Fitting a nanobody to a bacterial DUF4194 protein

The surface this nanobody covers combines a short helix bearing tyrosine and glutamate side chains, the loop that follows it, and neighbouring strands rich in polar groups. It belongs to a bacterial DUF4194 domain-containing protein. All structures and binding effects described here are computed, and none is measured.

The target sequence: MNYPTKHYEIVQNLLNGKFILHKDEIFDIVSGNYDFYKMFFKKSFKYDLIKTSEVIYLASDNTSEKFSRNLMLVLAILVDYINLQGKDIYEELYKSYKISEIESIIKNSSYKSVCRNIVIEQLFKNDCQKRNIINYNSEYDTFQFTSAINVFLEQAKDISKMNYIEEEEGQKELI

The starting nanobody: DVQLQASGGGSVQAGGSLRLSCVASQNIVDKYLMGWYRQVPGSQRERVALINDGFINYAGSVEGRFTISRDNAKNSIYLQMNNLKPEDSAVYYCRALYQDDYWGQGTQVTVSS

Co-folded model of the target and the binder:
């Protein structure tokens, strides 16, 4: 059986939780072999291959709940902040940010205690960056969100609208 | 400060094409969220397209017809406009968003039926 070109790279990136962006060279390779890779990951790992117009990634019941929860909390706070400023989500969310700006937004929010155990630098520079959720620019010490953040954006908007962010007791819901 | 120079506007018949260019005075295109906006007299500017190093977005009215791109070496962004319609007639502005918000001067696009 002949595997698609760059098979090793594709499998390693996806198993490491990386979102394949539309601009990535391997996006077209996976898209052109979508049925093969869908079956490959479902049969070999019980993972679902998900393709949107913007990204390709794996979903599983076994993914890290802590990362997804922490990202959703921070994103919900950021969405709330942008909305309170009366700014357009697309214009504001996809700008360049410093980590310290995100920390300041959280510190000044009504929900800062919910995020007290989240190390923002690790969340973005380690977890988001390895997954292609952000692009980090070391020259300016800034990052930008990629289209991969859209996978989380609608849930974060829902959390922000519900005004439900758990403060201290550990379980309100809707995370 | 950053200066943006937009060019490439003109007059064209419906169904035609134009390519807009925006050159930045500093090496910022790979670092800023960049975009194209347009304005018809008496209306607010509307977003046409946005681009960064992992995200592209189009207004629904232009999706499939317009393509935003960037050339980091030339510190430029472009808007390729195909299958132009009279309702695309407007002044087009480029924009750079970082900490500060920078706008180019407009370039007029006129589409005749």
């Amino acid at each position: 059986m002949n595997y698609p070109t760059k098979h090793y790279e594709i499998v390693q990136n996806l198993l490491n939780g990386k979102f394949i962006l539309h601009k990535d060279e391997i996006f077209d390779i996976v898209s052109g072999n979508y049925d093969f890779y869908k079956m490959f990951f479902k049969k070999s790992f019980k993972y679902d291959l998900i393709k949107t117009s913007e990204v390709i990634y794996l979903a599983s019941d076994n993914t890290s709940e802590k990362f997804s929860r922490n990202l959703m909390l921070v994103l919900a706070i950021l969405v709330d902040y942008i909305n309170l400023q009366g700014k357009d989500i697309y214009e504001e969310l996809y700008k360049s940010y410093k980590i310290s700006e995100i920390e300041s937004i959280i510190k000044n929010s009504s929900y800062k205690s919910v995020c007290r155990n989240i190390v923002i630098e690790q969340l973005f520079k380690n977890d988001c960056q390895k997954r292609n959720i952000i692009n980090y620019n070391s020259e300016y010490d800034t990052f930008q969100f990629t289209s991969a953040i859209n996978v989380f954006l609608e849930q974060a908007k829902d959390i922000s609208k519900m005004n439900y962010i758990e403060e201290e007791e550990g379980q309100k819901e809707l995370i | 400060d950053v200066q943006l120079q937009a060019s490439g506007g003109g007059s064209v018949q419906a169904g035609g094409s134009l390519r807009l260019s925006c050159v930045a005075s500093q090496n910022i295109v790979d670092k800023y969220l960049m975009g194209w906006y347009r304005q018809v007299p008496g209306s607010q500017r509307e977003r046409v397209a946005l681009i960064n190093d992992g995200f592209i977005n189009y207004a629904g009215s232009v999706e499939g017809r317009f393509t935003i791109s960037r050339d980091n070496a030339k510190n430029s962004i472009y808007l390729q406009m195909n299958n132009l319609k009279p309702e695309d007639s407007a002044v087009y502005y480029c924009r750079a968003l970082y900490q500060d918000d920078y706008w180019g001067q407009g370039t007029q696009v006129t589409v005749s039926s």

Residues are numbered sequentially along each chain, without an antibody numbering scheme. Each step edits the binder and is compared with the current lead, initially the starting design. In that design, the binder's Tyr37, Arg47 and Arg95 converge on the target's Glu91, while its CDR2 loop lies against the target's Tyr90, Tyr94 and Ser147.

Does I56T/L97Q damage the interface? Yes, predicted binding suffers badly. The binder's Leu97, in CDR3, rests against the target's Glu91 and Lys95, which the more polar glutamine only grazes. In CDR2, threonine gives up Ile56's faint contact with the target's Ser147. The binder's Arg47 also loses its salt bridge to Glu91, so the damage may extend beyond the edited sites.

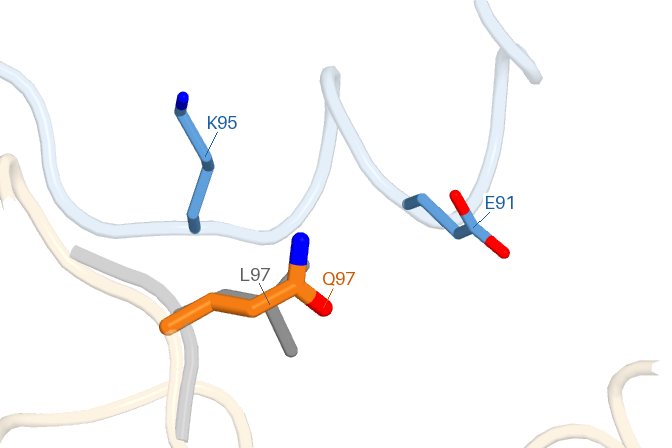
L97Q beside the target's Glu91 and Lys95, with the old side chain gray, the new one orange and target residues blue. Each close-up shows one of several predicted models, with close polar atoms joined by dashes; the text counts only contacts that most of the models share.

Weaker or stronger: the binder with N52H/R95G? Much weaker in the prediction, with no reliable placement on the target. The binder's Asn52, in CDR2, hydrogen-bonds to the backbone of the target's Tyr94 and Phe145, where histidine may be too bulky. Glycine at 95, in CDR3, cannot replace arginine's salt bridge to the target's Glu91.

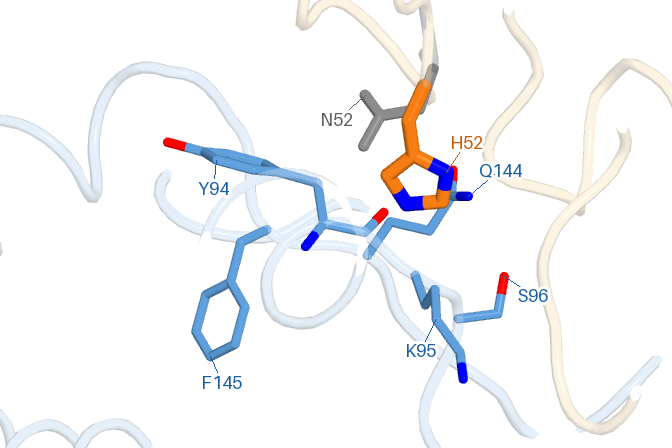
N52H laid onto the earlier pose, near the target's Tyr94, Gln144 and Phe145.

Would L33F/R95K help or hurt? Hurt, severely, according to the model, which cannot settle on a complex. The binder's Leu33, in CDR1, nestles against the target's Glu91, Tyr94 and Lys95, and a phenyl ring may crowd them. Lysine keeps Arg95's charge but lacks its reach and forked tip. Either edit could be responsible.

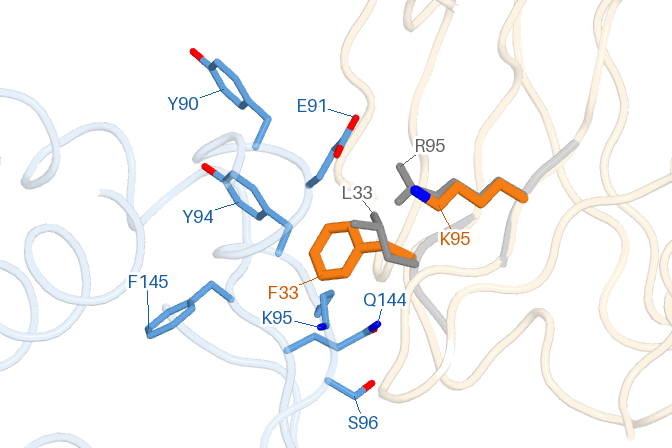
L33F/R95K laid onto the earlier pose, near the target's Glu91, Tyr94 and Lys95.

Would L33I/F55Y be preferred over the current lead? No, the lead is predicted to bind far better, and the variant's position is uncertain. Isoleucine branches closer to the backbone than the binder's Leu33, which could spoil its fit. Tyrosine adds a hydroxyl to Phe55, the CDR2 ring lying against the target's Tyr90 and Tyr94. This pairing cannot separate their effects.

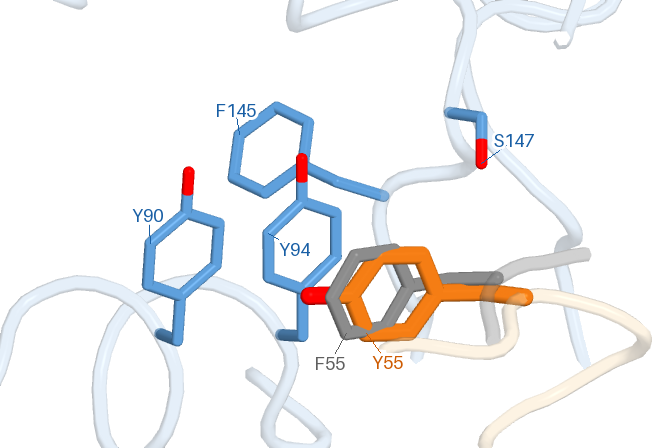
F55Y laid onto the earlier pose, beside the target's Tyr90 and Tyr94.

Is Y32N/F55V an upgrade or a downgrade? A steep predicted downgrade, with no convincing bound arrangement. Valine probably cannot cover the target's Tyr90 and Tyr94 as the binder's Phe55 does. The binder's Tyr32 only brushes the target's Gln144, though it might help shape CDR1.

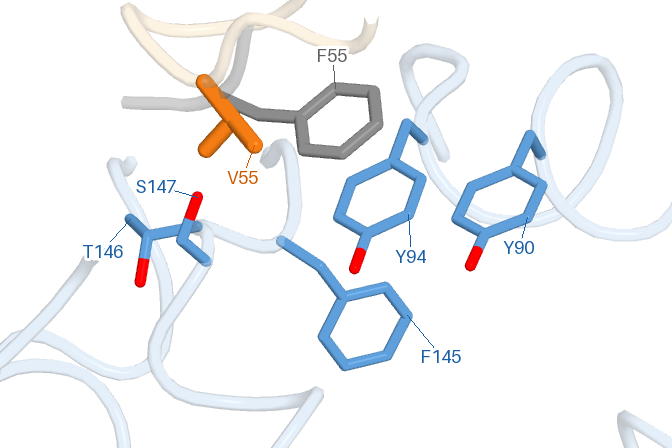
F55V laid onto the earlier pose, beside the target's Tyr90 and Tyr94.

True or false: Y32L/L97M binds about as well as the current lead? False; it is expected to bind worse. The binder's new Leu32 skims the target's Ser96 and Gln144, remaining as peripheral as the tyrosine. Met97 keeps leucine's contact with the target's Lys95 but lets go of Glu91. These modest changes do not clearly explain the decline.

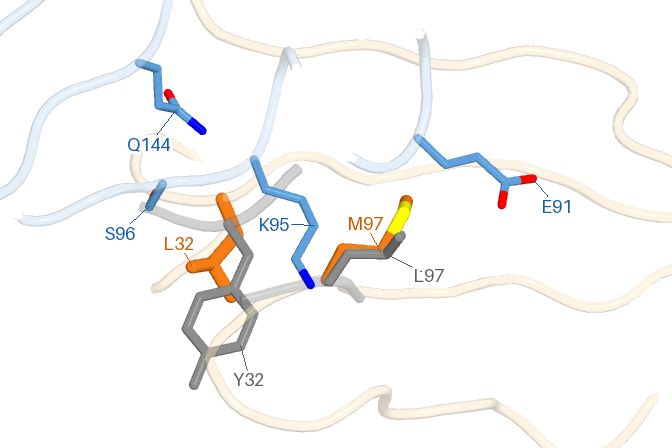
Y32L/L97M with the target's Glu91, Lys95, Ser96 and Gln144.

Does binding suffer with G54Y/F55Y? Yes, heavily, in the model. The binder's Gly54, in CDR2, bonds backbone to backbone with the target's Ser147. Tyr54 loses that bond while reaching the target's Lys23, Asn135 and Thr146, and Tyr55 hydrogen-bonds to the target's Tyr94 and Asn150. The whole binder shifts, pulling its Lys31 from the target's Ser96 and Tyr140, and its Leu33 from Lys95. The new contacts seem to come at the expense of the overall fit.

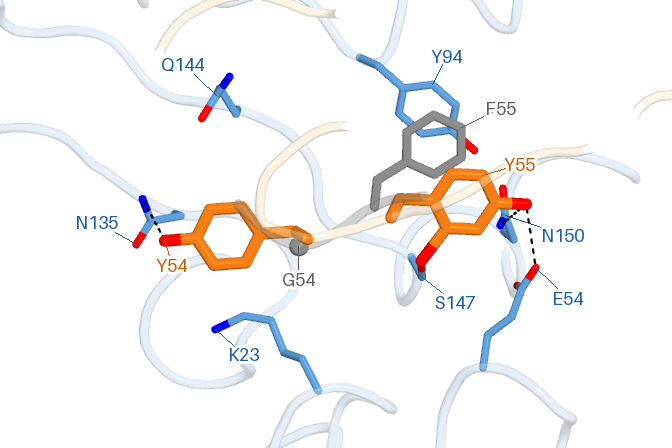
G54Y/F55Y among the target's Lys23, Tyr94, Asn135, Ser147 and Asn150.

Does L33K/G54R/Y98R make the binder weaker or stronger? Far weaker, the computation suggests, and it finds no dependable docking. Lysine brings positive charge to the binder's Leu33 site beside the target's Lys95, and arginine needs much more room than Gly54. The edit at 98, in CDR3, removes a ring lying on the target's Ser96 and Thr142.

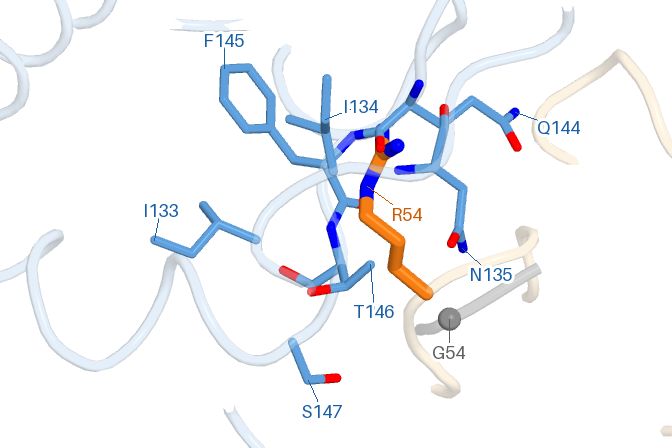
G54R laid onto the earlier pose, near the target's Asn135, Thr146 and Ser147.

Is N52H/Y98Q a help or a hindrance? A major predicted hindrance, again leaving the complex unresolved. Glutamine lacks the flat face that the binder's Tyr98 offers the target's Ser96 and Thr142. Histidine at 52 has now accompanied two large losses, which casts suspicion on it without isolating it.

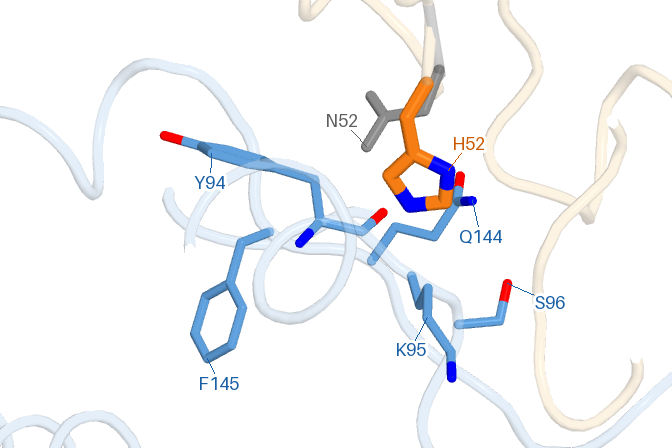
N52H laid onto the earlier pose, with the target's Tyr94, Ser96, Gln144 and Phe145.

Should F55Y/L97M be preferred for engaging the target? Yes, it is predicted to bind better and becomes the current lead. The binder's Tyr55 stays against the target's Tyr94, touches Thr146 and hydrogen-bonds to the backbone of Tyr90, which phenylalanine's side chain cannot do. Met97 retains the target's Lys95 but not Glu91, and the binder's Leu50 loses touch with Tyr90. Both edits appeared earlier in losing variants, so their partners there may have caused those losses.

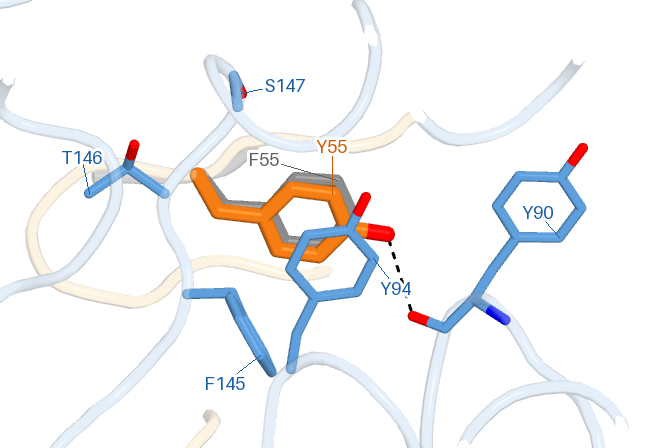
F55Y with the target's Tyr90, Tyr94 and Thr146.

Upgrade or downgrade: N52Y/Y55F/N57K? A downgrade, as modelled. The binder's Tyr52 hydrogen-bonds to the target's Gln144 and Phe145 backbone, and Lys57, in CDR2, leans on the target's Tyr90, which Asn57 hardly reached. Phe55, however, gives up the hydroxyl's bond. The binder also moves, gaining contact with the target's Lys23 while its Lys31, Leu33 and Leu50 lose contacts along the helix and loop. The bulky ring at 52 may drive that shift.

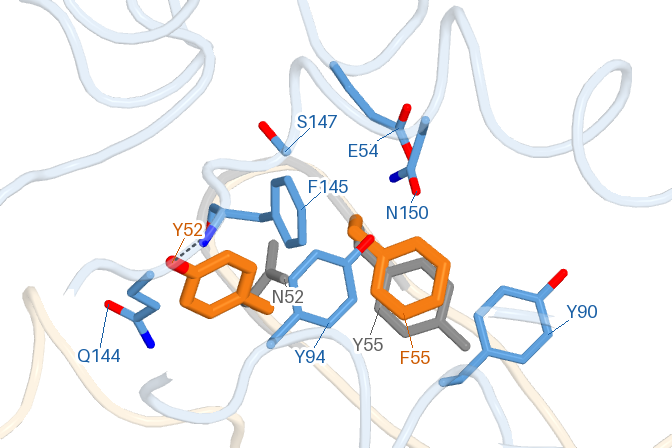
N52Y/Y55F near the target's Tyr90, Tyr94, Gln144 and Phe145, with the old binder laid onto the new pose.

Is it true that N52T/N57H and the current lead bind about equally? No; the variant is predicted to bind better and takes over. The binder's Thr52 keeps contact with the target's Gln144 but drops asparagine's backbone-directed hydrogen bonds, so those appear dispensable. His57 settles against the target's Tyr90, a plausible ring-to-ring gain. The binder's Asp53 now bonds to the target's Asn135 through its side chain instead of its backbone, and Met97 reaches Glu91, although Tyr37 and Tyr55 each lose some packing.

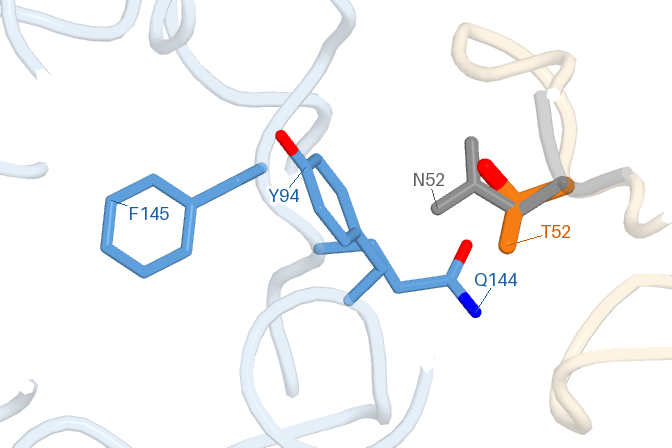
N52T beside the target's Tyr94, Gln144 and Phe145.

Does D30T/K31F/M97H harm the interface? No, predicted binding benefits, and all three edits are carried forward. In CDR1, Thr30 removes a negative charge close to the target's Glu139. The binder's Phe31 keeps Lys31's backbone bonds to the target's Ser96 and Gln144 and spreads across Ser96, Tyr140 and Thr142. His97 stays on the target's Lys95 and adds a hydrogen bond to Glu92. Together these seem to outweigh a lost salt bridge between the binder's Asp53 and the target's Lys23.

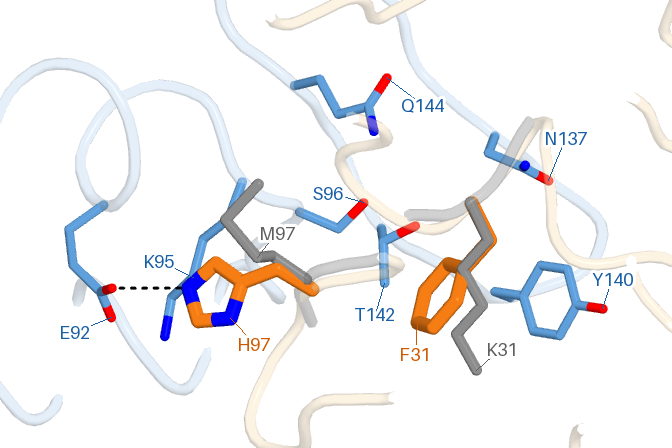
K31F/M97H with the target's Glu92, Lys95, Ser96, Tyr140 and Thr142.

Is the binder weaker or stronger with Y55F/H97R? Much weaker by prediction, with no trustworthy bound model. Phe55 cannot keep the hydroxyl's bond to the backbone of the target's Tyr90, and Arg97 brings a long, positive side chain toward the target's Lys95. Since the starting design docks with Phe55, the missing hydroxyl alone seems an incomplete explanation.

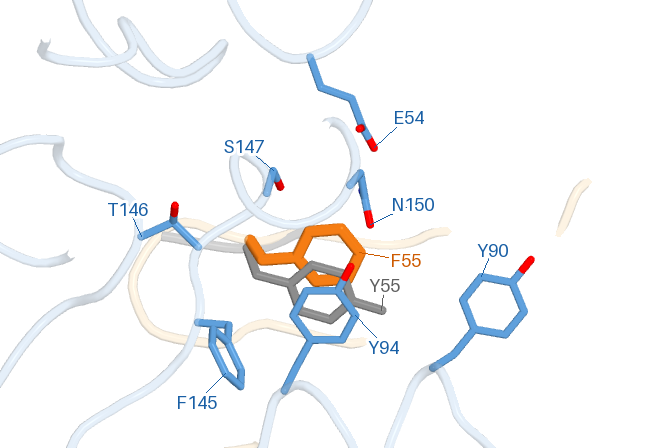
Y55F laid onto the earlier pose, near the target's Tyr90 and Tyr94.

Would T30G/Y32R/Y55L help or hurt the interaction? It is expected to hurt greatly, and the binder's placement becomes unclear. Leucine removes both the ring that rests on the target's Tyr94 and the hydroxyl that bonds to Tyr90. The binder's Thr30 and Tyr32 have only glancing target contacts, but glycine and arginine there might unsettle CDR1.

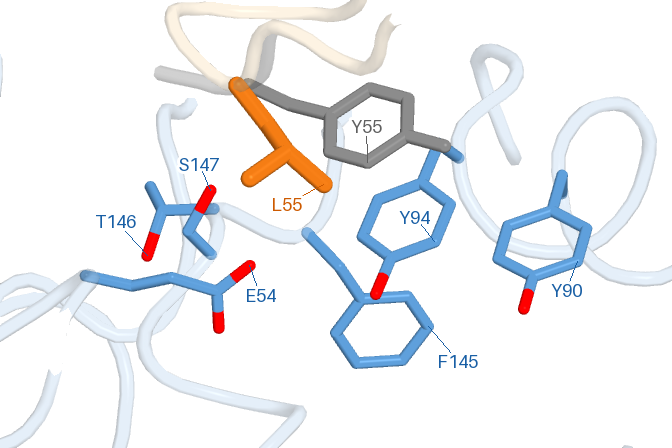
Y55L laid onto the earlier pose, near the target's Tyr90 and Tyr94.

The best design overall carries D30T/K31F/N52T/F55Y/N57H/L97H. It is predicted to bind far better than the start, with a confidently modelled interface.

Its sequence: DVQLQASGGGSVQAGGSLRLSCVASQNIVTFYLMGWYRQVPGSQRERVALITDGYIHYAGSVEGRFTISRDNAKNSIYLQMNNLKPEDSAVYYCRAHYQDDYWGQGTQVTVSS

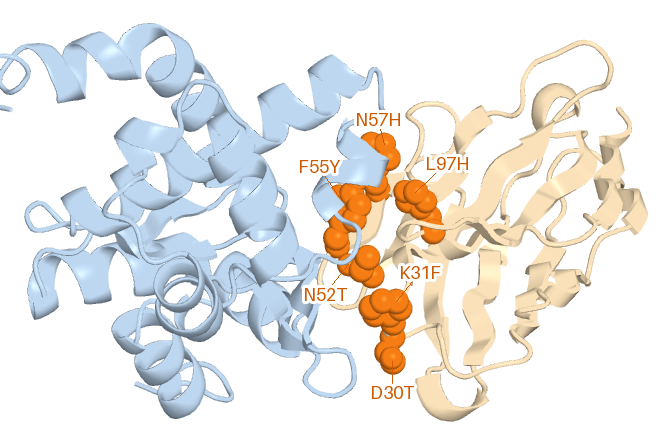
The final complex, with the target pale blue, the binder pale orange and side chains that differ from the start as orange spheres.

What does this target want? The predictions favor surrounding its Glu91 with the binder's Arg47 and Arg95 for salt bridges, Tyr37 for a hydrogen bond, and Leu33 and Leu50 for packing. The target's Tyr90 and Tyr94 suit rings, supplied by the binder's Tyr55 and His57. A compact side chain at binder position 52 and glycine at 54 appear to let CDR2 sit close to the target's Gln144 and Ser147. The binder's aromatic Phe31 and Tyr98 cover the region around the target's Ser96, while its His97 bridges the target's Glu92 and Lys95.

The predictions argue against bulk at binder positions 52 and 54, non-aromatic residues at 55, replacing Leu33, Arg95 or Tyr98, and placing like charges near the target's Lys95 or Glu139. Because every step combines edits, these preferences remain inferences about individual positions.